Mutating a minibinder against a VRR-NUC domain protein

The target is a VRR-NUC domain-containing protein from a marine sediment metagenome: MTRANPEFALQCAAAEFLSWALPDDIPYTHLPMGGKRDKATAGKLKAMGVNPGWPDFEILIPDGVTLRIEMKTEKGNLSKAQEAFHQRAKALGHPIYIARSVARVQEILEHHGITLKARVA

The starting design is a 73-residue minibinder: DEEKEYYVRAFSPIIKVMGDDFLDEAKENNLKEATRTMTIIVEDKGKIVEIVFHLVLKDGEYTMTMDVNVKPN

Folding the sequences together gives this model.
């Protein structure tokens, strides 16, 4: 049986990990800018100014830094919109990460000195 | 145990991905047998919760068992 939507499963796993691991004073969110929508919903979001290519998660850490993490399966590639956003964000000095596992999300947070309430090993 | 079941349900999205990755790696490497031990450790409500996952592939069958330990911090 082929697994359905493995990237969505990975995003849910990352979201669950973040909900347990982040200190209470570190806010985060998933940015649901992609995904399937009916035509009415898609048109409303476009009219509201939703643009493609933004990463899955934003995490606000100390010293004014926002971490942005795009979840991808091991064989997954960035879309053209994601590539364009990543290039522009890096040119403007905003850190963008790609994570292919929950363990990698943990490593990114630890690299930035965030003390975690949950760990995977 | 209701407390242990709570944590198993809470981490089910992570558990799912762990199992899928394990099976994908075994398939990619043409392994008929494999084992892996993985751990989630979390501090919750003044307790340390440890969930140890034992992933086993043997004779084409996949099994996963979990040991949940809850300790005072």
């Amino acid at each position: 049986m082929t697994r359905a939507n493995p990237e969505f499963a990975l995003q849910c796993a990352a979201a669950e990990f973040l909900s347990w691991a982040l200190p209470d004073d570190i806010p985060y969110t998933h940015l649901p800018m992609g995904g399937k929508r009916d035509k009415a919903t898609a048109g409303k979001l476009k009219a509201m100014g939703v643009n493609p290519g933004w990463p899955d998660f934003e995490i606000l850490i100390p010293d004014g830094v926002t971490l942005r993490i795009e979840m991808k399966t091991e064989k997954g590639n960035l879309s053209k919109a994601q590539e364009a956003f990543h290039q522009r964000a890096k040119a403007l000095g905003h850190p963008i990460y790609i994570a292919r596992s929950v363990a990698r999300v943990q490593e990114i947070l630890e690299h930035h000195g965030i003390t975690l309430k949950a760990r995977v090993a | 145990d209701e407390e242990k079941e709570y944590y198993v349900r809470a981490f089910s999205p992570i558990i799912k991905v762990m199992g899928d990755d394990f099976l994908d790696e075994a398939k990619e490497n043409n392994l008929k047998e494999a084992t892996r031990t993985m751990t989630i450790i979390v501090e919750d409500k003044g307790k340390i919760v440890e969930i140890v996952f034992h992933l086993v592939l043997k004779d084409g069958e996949y099994t996963m068992t979990m040991d949940v330990n809850v300790k005072p911090n």

The site has a helical face and an exposed strand. The binder's first helix lies across the face, with Pro13, Ile14 and Val17 covering a patch formed by target Ala9, Leu10, Cys12, Ala13, Glu16 and Phe17. Further along, binder Asp20 and Asp24 form salt bridges with target Arg3. The binder's first strand pairs with the target's, through backbone hydrogen bonds from Thr39, Ile41 and Glu43 to target Ala121, Arg119 and Lys117. Helix and strand meet around target Trp20, which touches binder Tyr6, Tyr7, Ala10, Phe11, Val42 and Asp44.

All structures and binding outcomes here are predictions, with no experiments behind them. Each variant puts mutations into the best binder so far, called the template.

The variant with tyrosine in place of Glu43 is predicted to leave the binder about as able to bind the target. The ring adds packing against target Lys117, while the backbone hydrogen bond to that residue persists. That bond needs no particular side chain, which may explain the indifference. The template keeps glutamate.

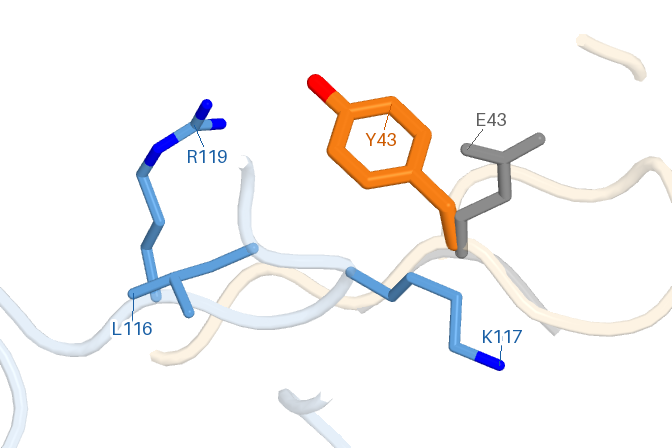
Tyrosine (orange) in place of Glu43 (gray), beside target Leu116, Lys117 and Arg119 (blue). The close-ups each come from a single predicted structure, whose polar contacts are dashed; the description keeps to bonds found in a majority of the models.

In silico, aspartate in place of Glu28 should raise affinity for the target. This shortens a helix side chain while preserving its charge, and neither version makes a lasting contact with the target here. Elsewhere, binder Asp20 gains a backbone hydrogen bond to target Arg3, so the benefit may be indirect. This variant becomes the template.

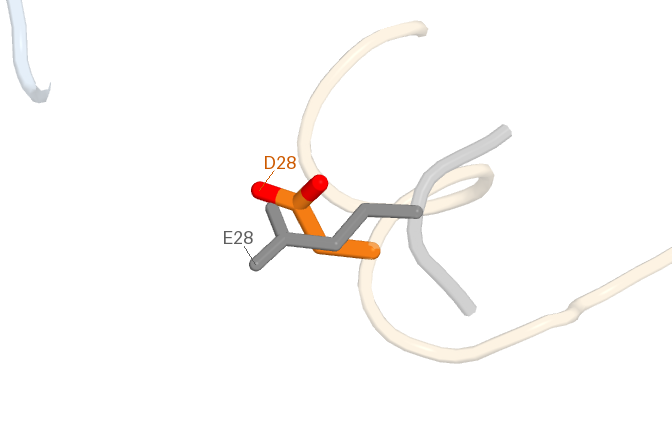
Aspartate in place of Glu28, with no target residue near enough to draw.

Once glutamate is put in place of Asp20, the binder is expected to bind more loosely. The longer acid retains the salt bridge, packing and backbone hydrogen bond with target Arg3. Binder Asp21 gains a salt bridge to the same arginine and Pro13 meets target Cys12, while Tyr7 leaves target Trp20. These mixed changes do not clearly explain the loss, and aspartate stays.

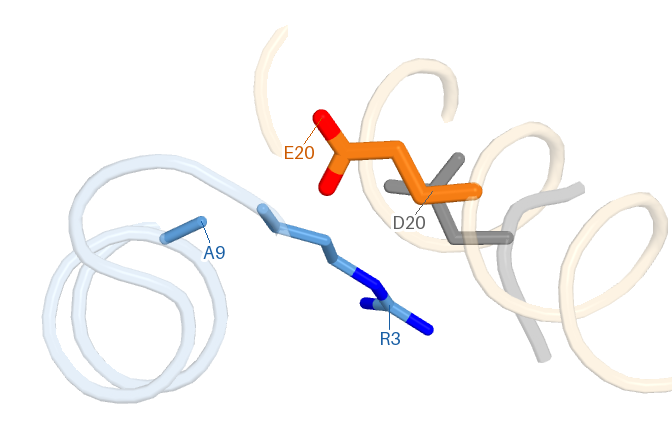
Glutamate in place of Asp20, with target Arg3 and Ala9.

With leucine in place of Ala10, valine in place of Met18 and arginine in place of Glu43, the modelled association deteriorates sharply. In the template, these positions touch target Trp20, Val120 and Lys117 respectively, but the variant cannot be placed reliably on the target. Leucine may crowd the tryptophan, valine may fall short of its partner, and arginine may repel the lysine. The effects cannot be separated, and all three mutations are dropped.

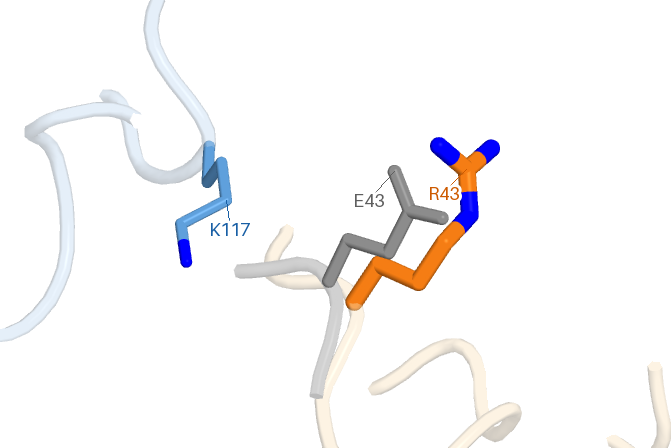
Arginine in place of Glu43 near target Lys117, with the variant overlaid on the template's pose.

For the binder carrying leucine in place of Phe11, valine in place of Met38 and tryptophan in place of Val42, the computed association is strongly disfavored relative to the template. Phe11 and Val42 normally rest against target Trp20, with Val42 also meeting target Ala118, whereas Met38 only grazes target Ala121. No trustworthy bound arrangement emerges. Removing a ring on one side of the target's tryptophan and adding a larger one on another could spoil the fit. The template stands.

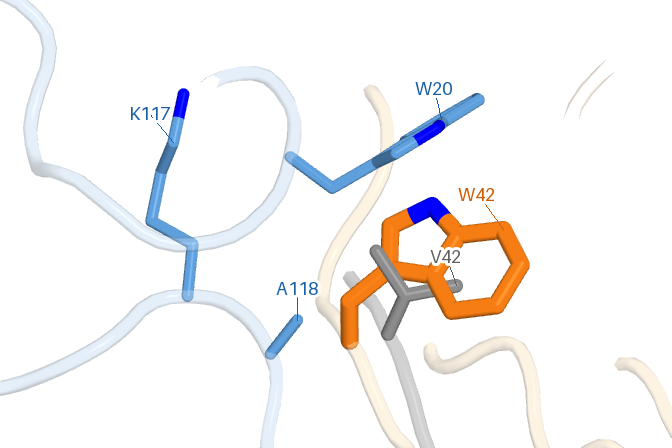
Tryptophan in place of Val42, with target Trp20, Lys117 and Ala118.

The variant with glutamate in place of Asp21, valine in place of Ile40 and asparagine in place of Asp44 is predicted to be far less able to bind. Little changes locally: position 21 brushes target Ser101 and now Arg100, position 40 still skims target Arg119 and Val120, and position 44 stays against target Trp20. However, binder Asp20 loses its salt bridge, packing and backbone hydrogen bond with target Arg3. Conservative mutations can apparently combine to disturb a contact elsewhere, and none is kept.

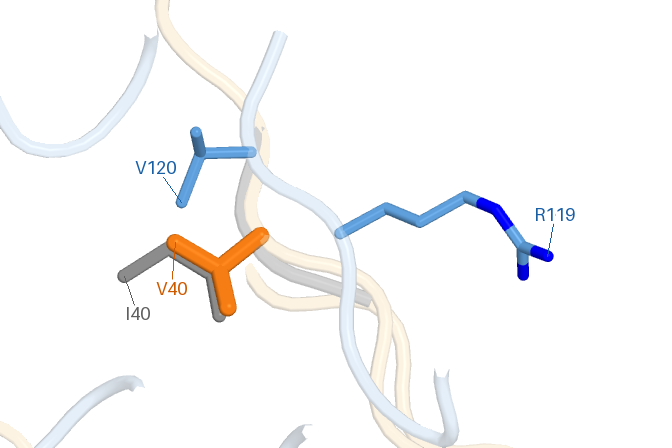
Valine in place of Ile40, beside target Arg119 and Val120.

In silico, glycine in place of Ala10, serine in place of Asp20 and phenylalanine in place of Met38 should greatly lower affinity. The variant's position on the target is uncertain, so only the old contacts offer clues. Glycine removes the methyl group facing target Trp20 and tends to destabilize helices, serine cannot form a salt bridge with target Arg3, and phenylalanine adds bulk near target Ala121. Any of these could contribute, and the template is unchanged.

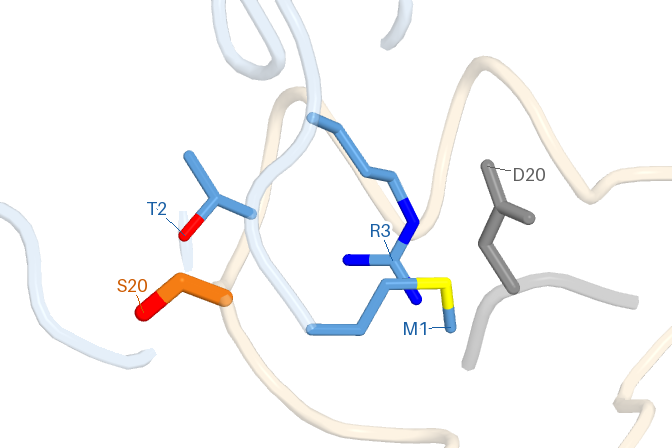
Serine in place of Asp20, overlaid on the template's pose near target Met1, Thr2 and Arg3.

Once it has leucine in place of Met38, alanine in place of Glu43 and serine in place of Asp44, the binder is expected to hold the target more loosely. Position 38 remains at the fringe of target Ala121, and alanine preserves the backbone bond to target Lys117. Ser44, though, loses hold of target Trp20, as does binder Tyr7. A salt bridge to target Arg3 passes from binder Asp20 to Asp21, and Pro13 gains contact with target Cys12. Thinner packing around the tryptophan is one possible cause, and the variant is set aside.

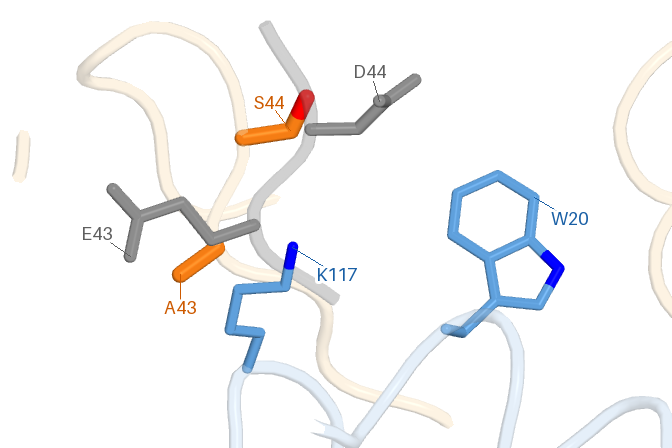
Alanine in place of Glu43 and serine in place of Asp44, with target Trp20 and Lys117.

With threonine in place of Ile14, tyrosine in place of Asp20 and serine in place of Met38, the predicted association becomes much weaker. There is no dependable complex to inspect. Ile14 ordinarily sits against target Ala13, Glu16 and Phe17, where a smaller, polar threonine would probably pack less well. Tyrosine also removes a charge facing target Arg3, while serine replaces a marginal contact with target Ala121. No single mutation can be blamed, and none carries forward.

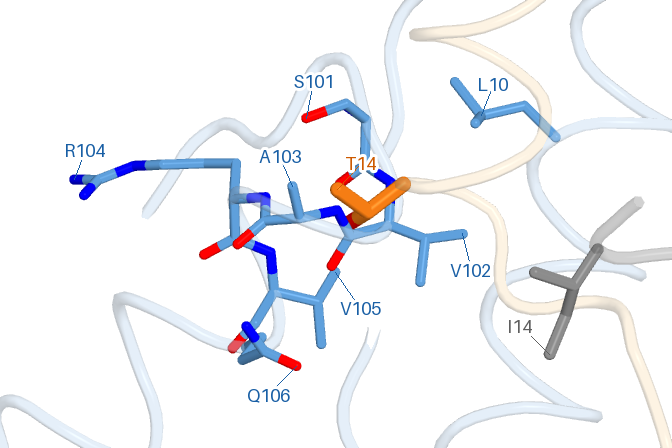
Threonine in place of Ile14, overlaid on the template's pose, with target Leu10 and Ser101 through Gln106.

For the binder carrying methionine in place of Ala10, the modelled association is less favorable than the template's. Methionine still touches target Trp20, but its neighbors rearrange. Binder Tyr7 leaves that ring, and Ile14 trades target Ala13 and Glu16 for Val102. New contacts from binder Pro13 to target Ala13 and from Asp21 to target Arg3 evidently do not compensate. The long side chain may shift how the helix sits, and alanine stays.

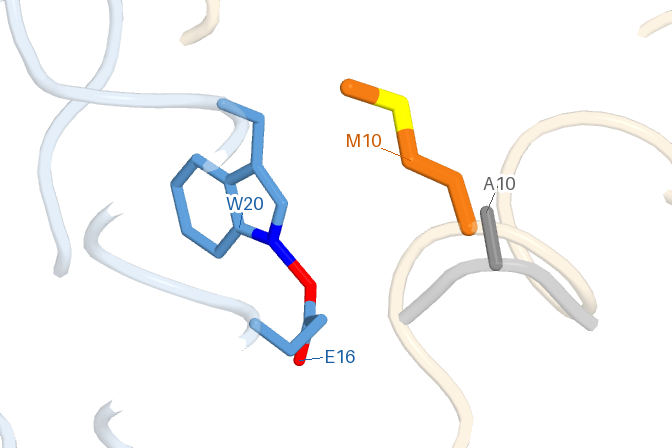
Methionine in place of Ala10, beside target Glu16 and Trp20.

The variant with asparagine in place of Met38 is predicted to leave the binder better able to bind. Where methionine hardly reaches target Ala121, the new amide forms a hydrogen bond to that residue's backbone. This plausibly secures the end of the strand pairing, even though binder Asp20 gives up its backbone hydrogen bond to target Arg3. The template now carries Asp28 and Asn38.

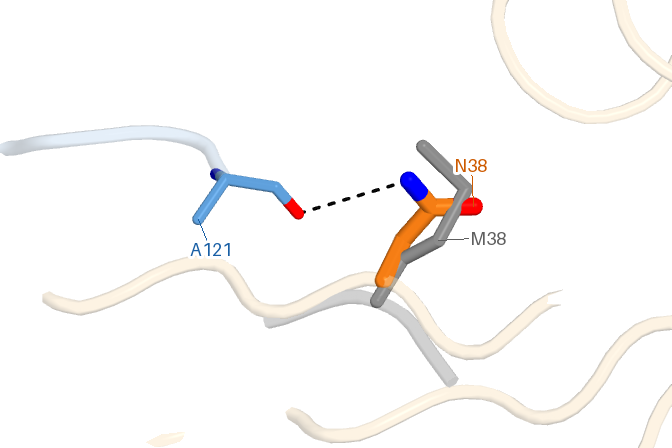
Asparagine in place of Met38, next to target Ala121.

In silico, serine in place of Ala10 should leave affinity about the same. Serine lies against target Trp20 as alanine does, and no other contacts change. Set beside the methionine result, this suggests that small size matters more here than strict hydrophobicity. The template retains alanine.

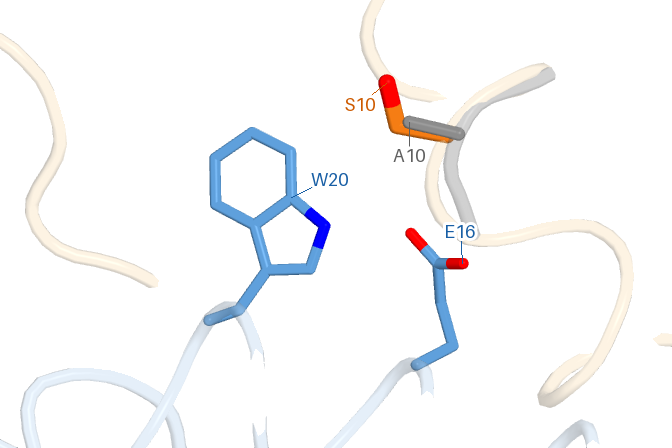
Serine in place of Ala10, beside target Glu16 and Trp20.

Once serine in place of Ala10 is combined with valine in place of Ile14 and phenylalanine in place of Val42, the binder is expected to bind far more loosely. It finds no convincing seat on the target. Since serine alone is tolerated, suspicion falls on the other two mutations or on the combination. Valine may underfill the patch at target Ala13 and Phe17, and phenylalanine may overfill the space by target Trp20 and Ala118. The variant is discarded.

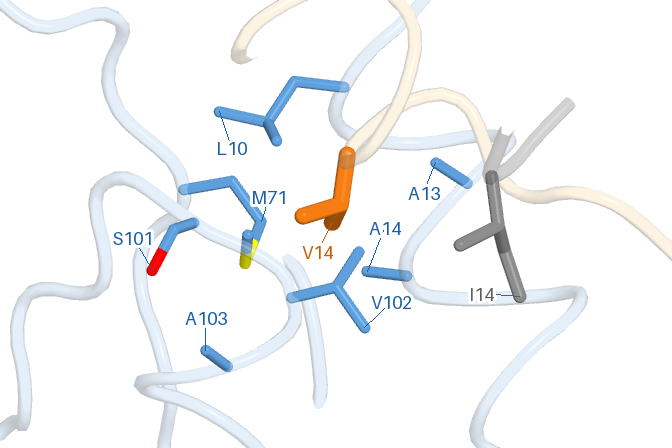
Valine in place of Ile14, overlaid on the template's pose, with target residues including Leu10, Ala13 and Val102.

With tyrosine in place of Ile14, the computed association worsens greatly. This mutation alone is enough to leave the binding geometry unresolved. Isoleucine's place against target Ala13, Glu16 and Phe17 probably cannot accommodate a long aromatic side chain with a polar tip. Isoleucine stays.

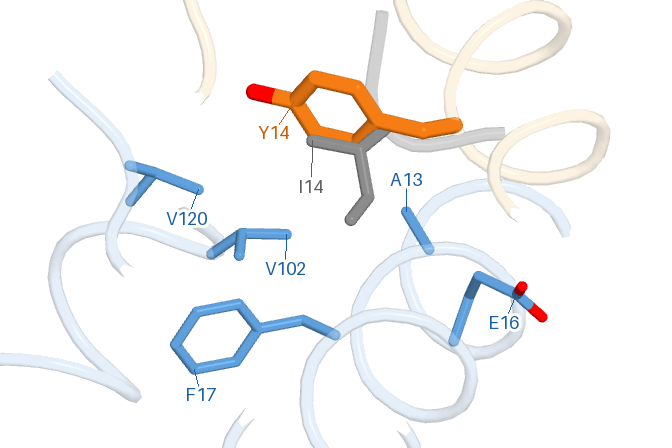
Tyrosine in place of Ile14, with target Ala13, Glu16, Phe17, Val102 and Val120.

For the binder carrying histidine in place of Pro13, asparagine in place of Asp20 and threonine in place of Ile41, the predicted association is favored over the template's. Proline touches only target Glu16 in this template, whereas histidine spreads across target Cys12, Ala13 and Glu16. Binder Ser12, His13 and Ile14 all gain backbone hydrogen bonds to that glutamate, perhaps because replacing proline frees a backbone NH and relaxes the helix.

Meanwhile, Asn20 packs against and hydrogen bonds to target Arg3, which Asp20 no longer holds steadily, and Thr41 preserves the backbone bond to target Arg119. Binder Met18 gains contact with target Val120. Tyr7 leaves target Trp20, so that contact seems dispensable. The three mutations share the credit and enter the template together.

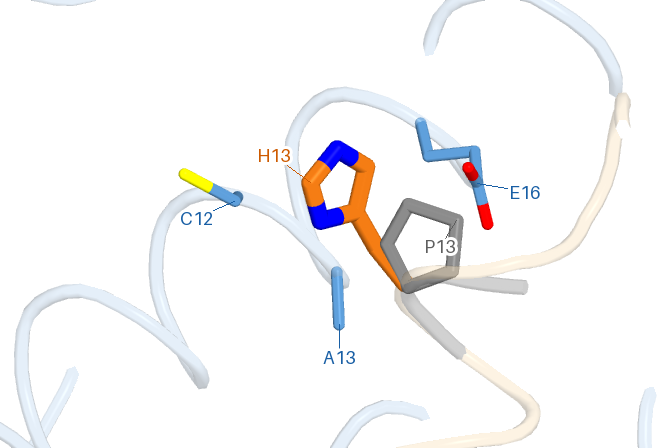
Histidine in place of Pro13, with target Cys12, Ala13 and Glu16.

On this new template, the variant with tyrosine in place of Glu43 is predicted to bind about equally well. The backbone bond to target Lys117 again survives, and the ring again adds packing. This time binder Tyr6, Met18 and Asn38 lose their respective contacts with target Trp20, Val120 and Ala121, possibly offsetting any gain. Glutamate stays.

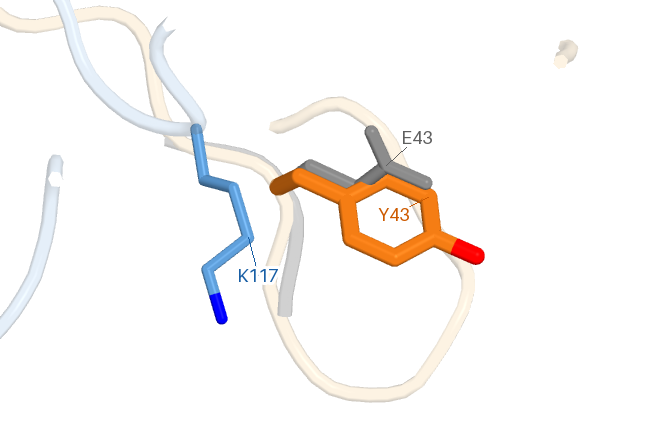
Tyrosine in place of Glu43, beside target Lys117.

The best design overall carries His13, Asn20, Asp28, Asn38 and Thr41, and is predicted to bind far better than the start, with a confidently modelled interface: DEEKEYYVRAFSHIIKVMGNDFLDEAKDNNLKEATRTNTITVEDKGKIVEIVFHLVLKDGEYTMTMDVNVKPN

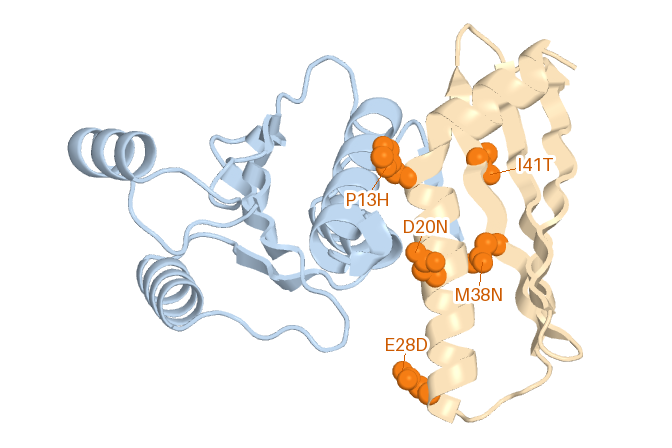
The whole final complex, with the target in pale blue, the binder in pale orange and side chains that differ from the start as orange spheres.

The predictions favor a binder that surrounds target Trp20 without crowding it, using aromatic Tyr6 and Phe11, compact Val42, Asp44, and alanine or serine at position 10. On the target's helical face they favor aliphatic Ile14 and Val17, with binder Met18 reaching across to target Val120. Polar contacts complete the helix's grip: His13 with target Glu16, Asn20 and Asp24 with target Arg3, and Asp28, which forms a salt bridge with target Lys75 in the final model. The support for His13 and Asn20 comes only as a package with Thr41.

Along the binder's strand, the predictions favor intact backbone pairing at positions 39, 41 and 43, with some side-chain freedom at the latter two, and an asparagine at 38 to bond with the target's backbone. They disfavor tyrosine at 14, methionine at 10 and glutamate at 20. Large aromatics at 42 and smaller residues at 14 also look risky, though these appear only alongside other mutations.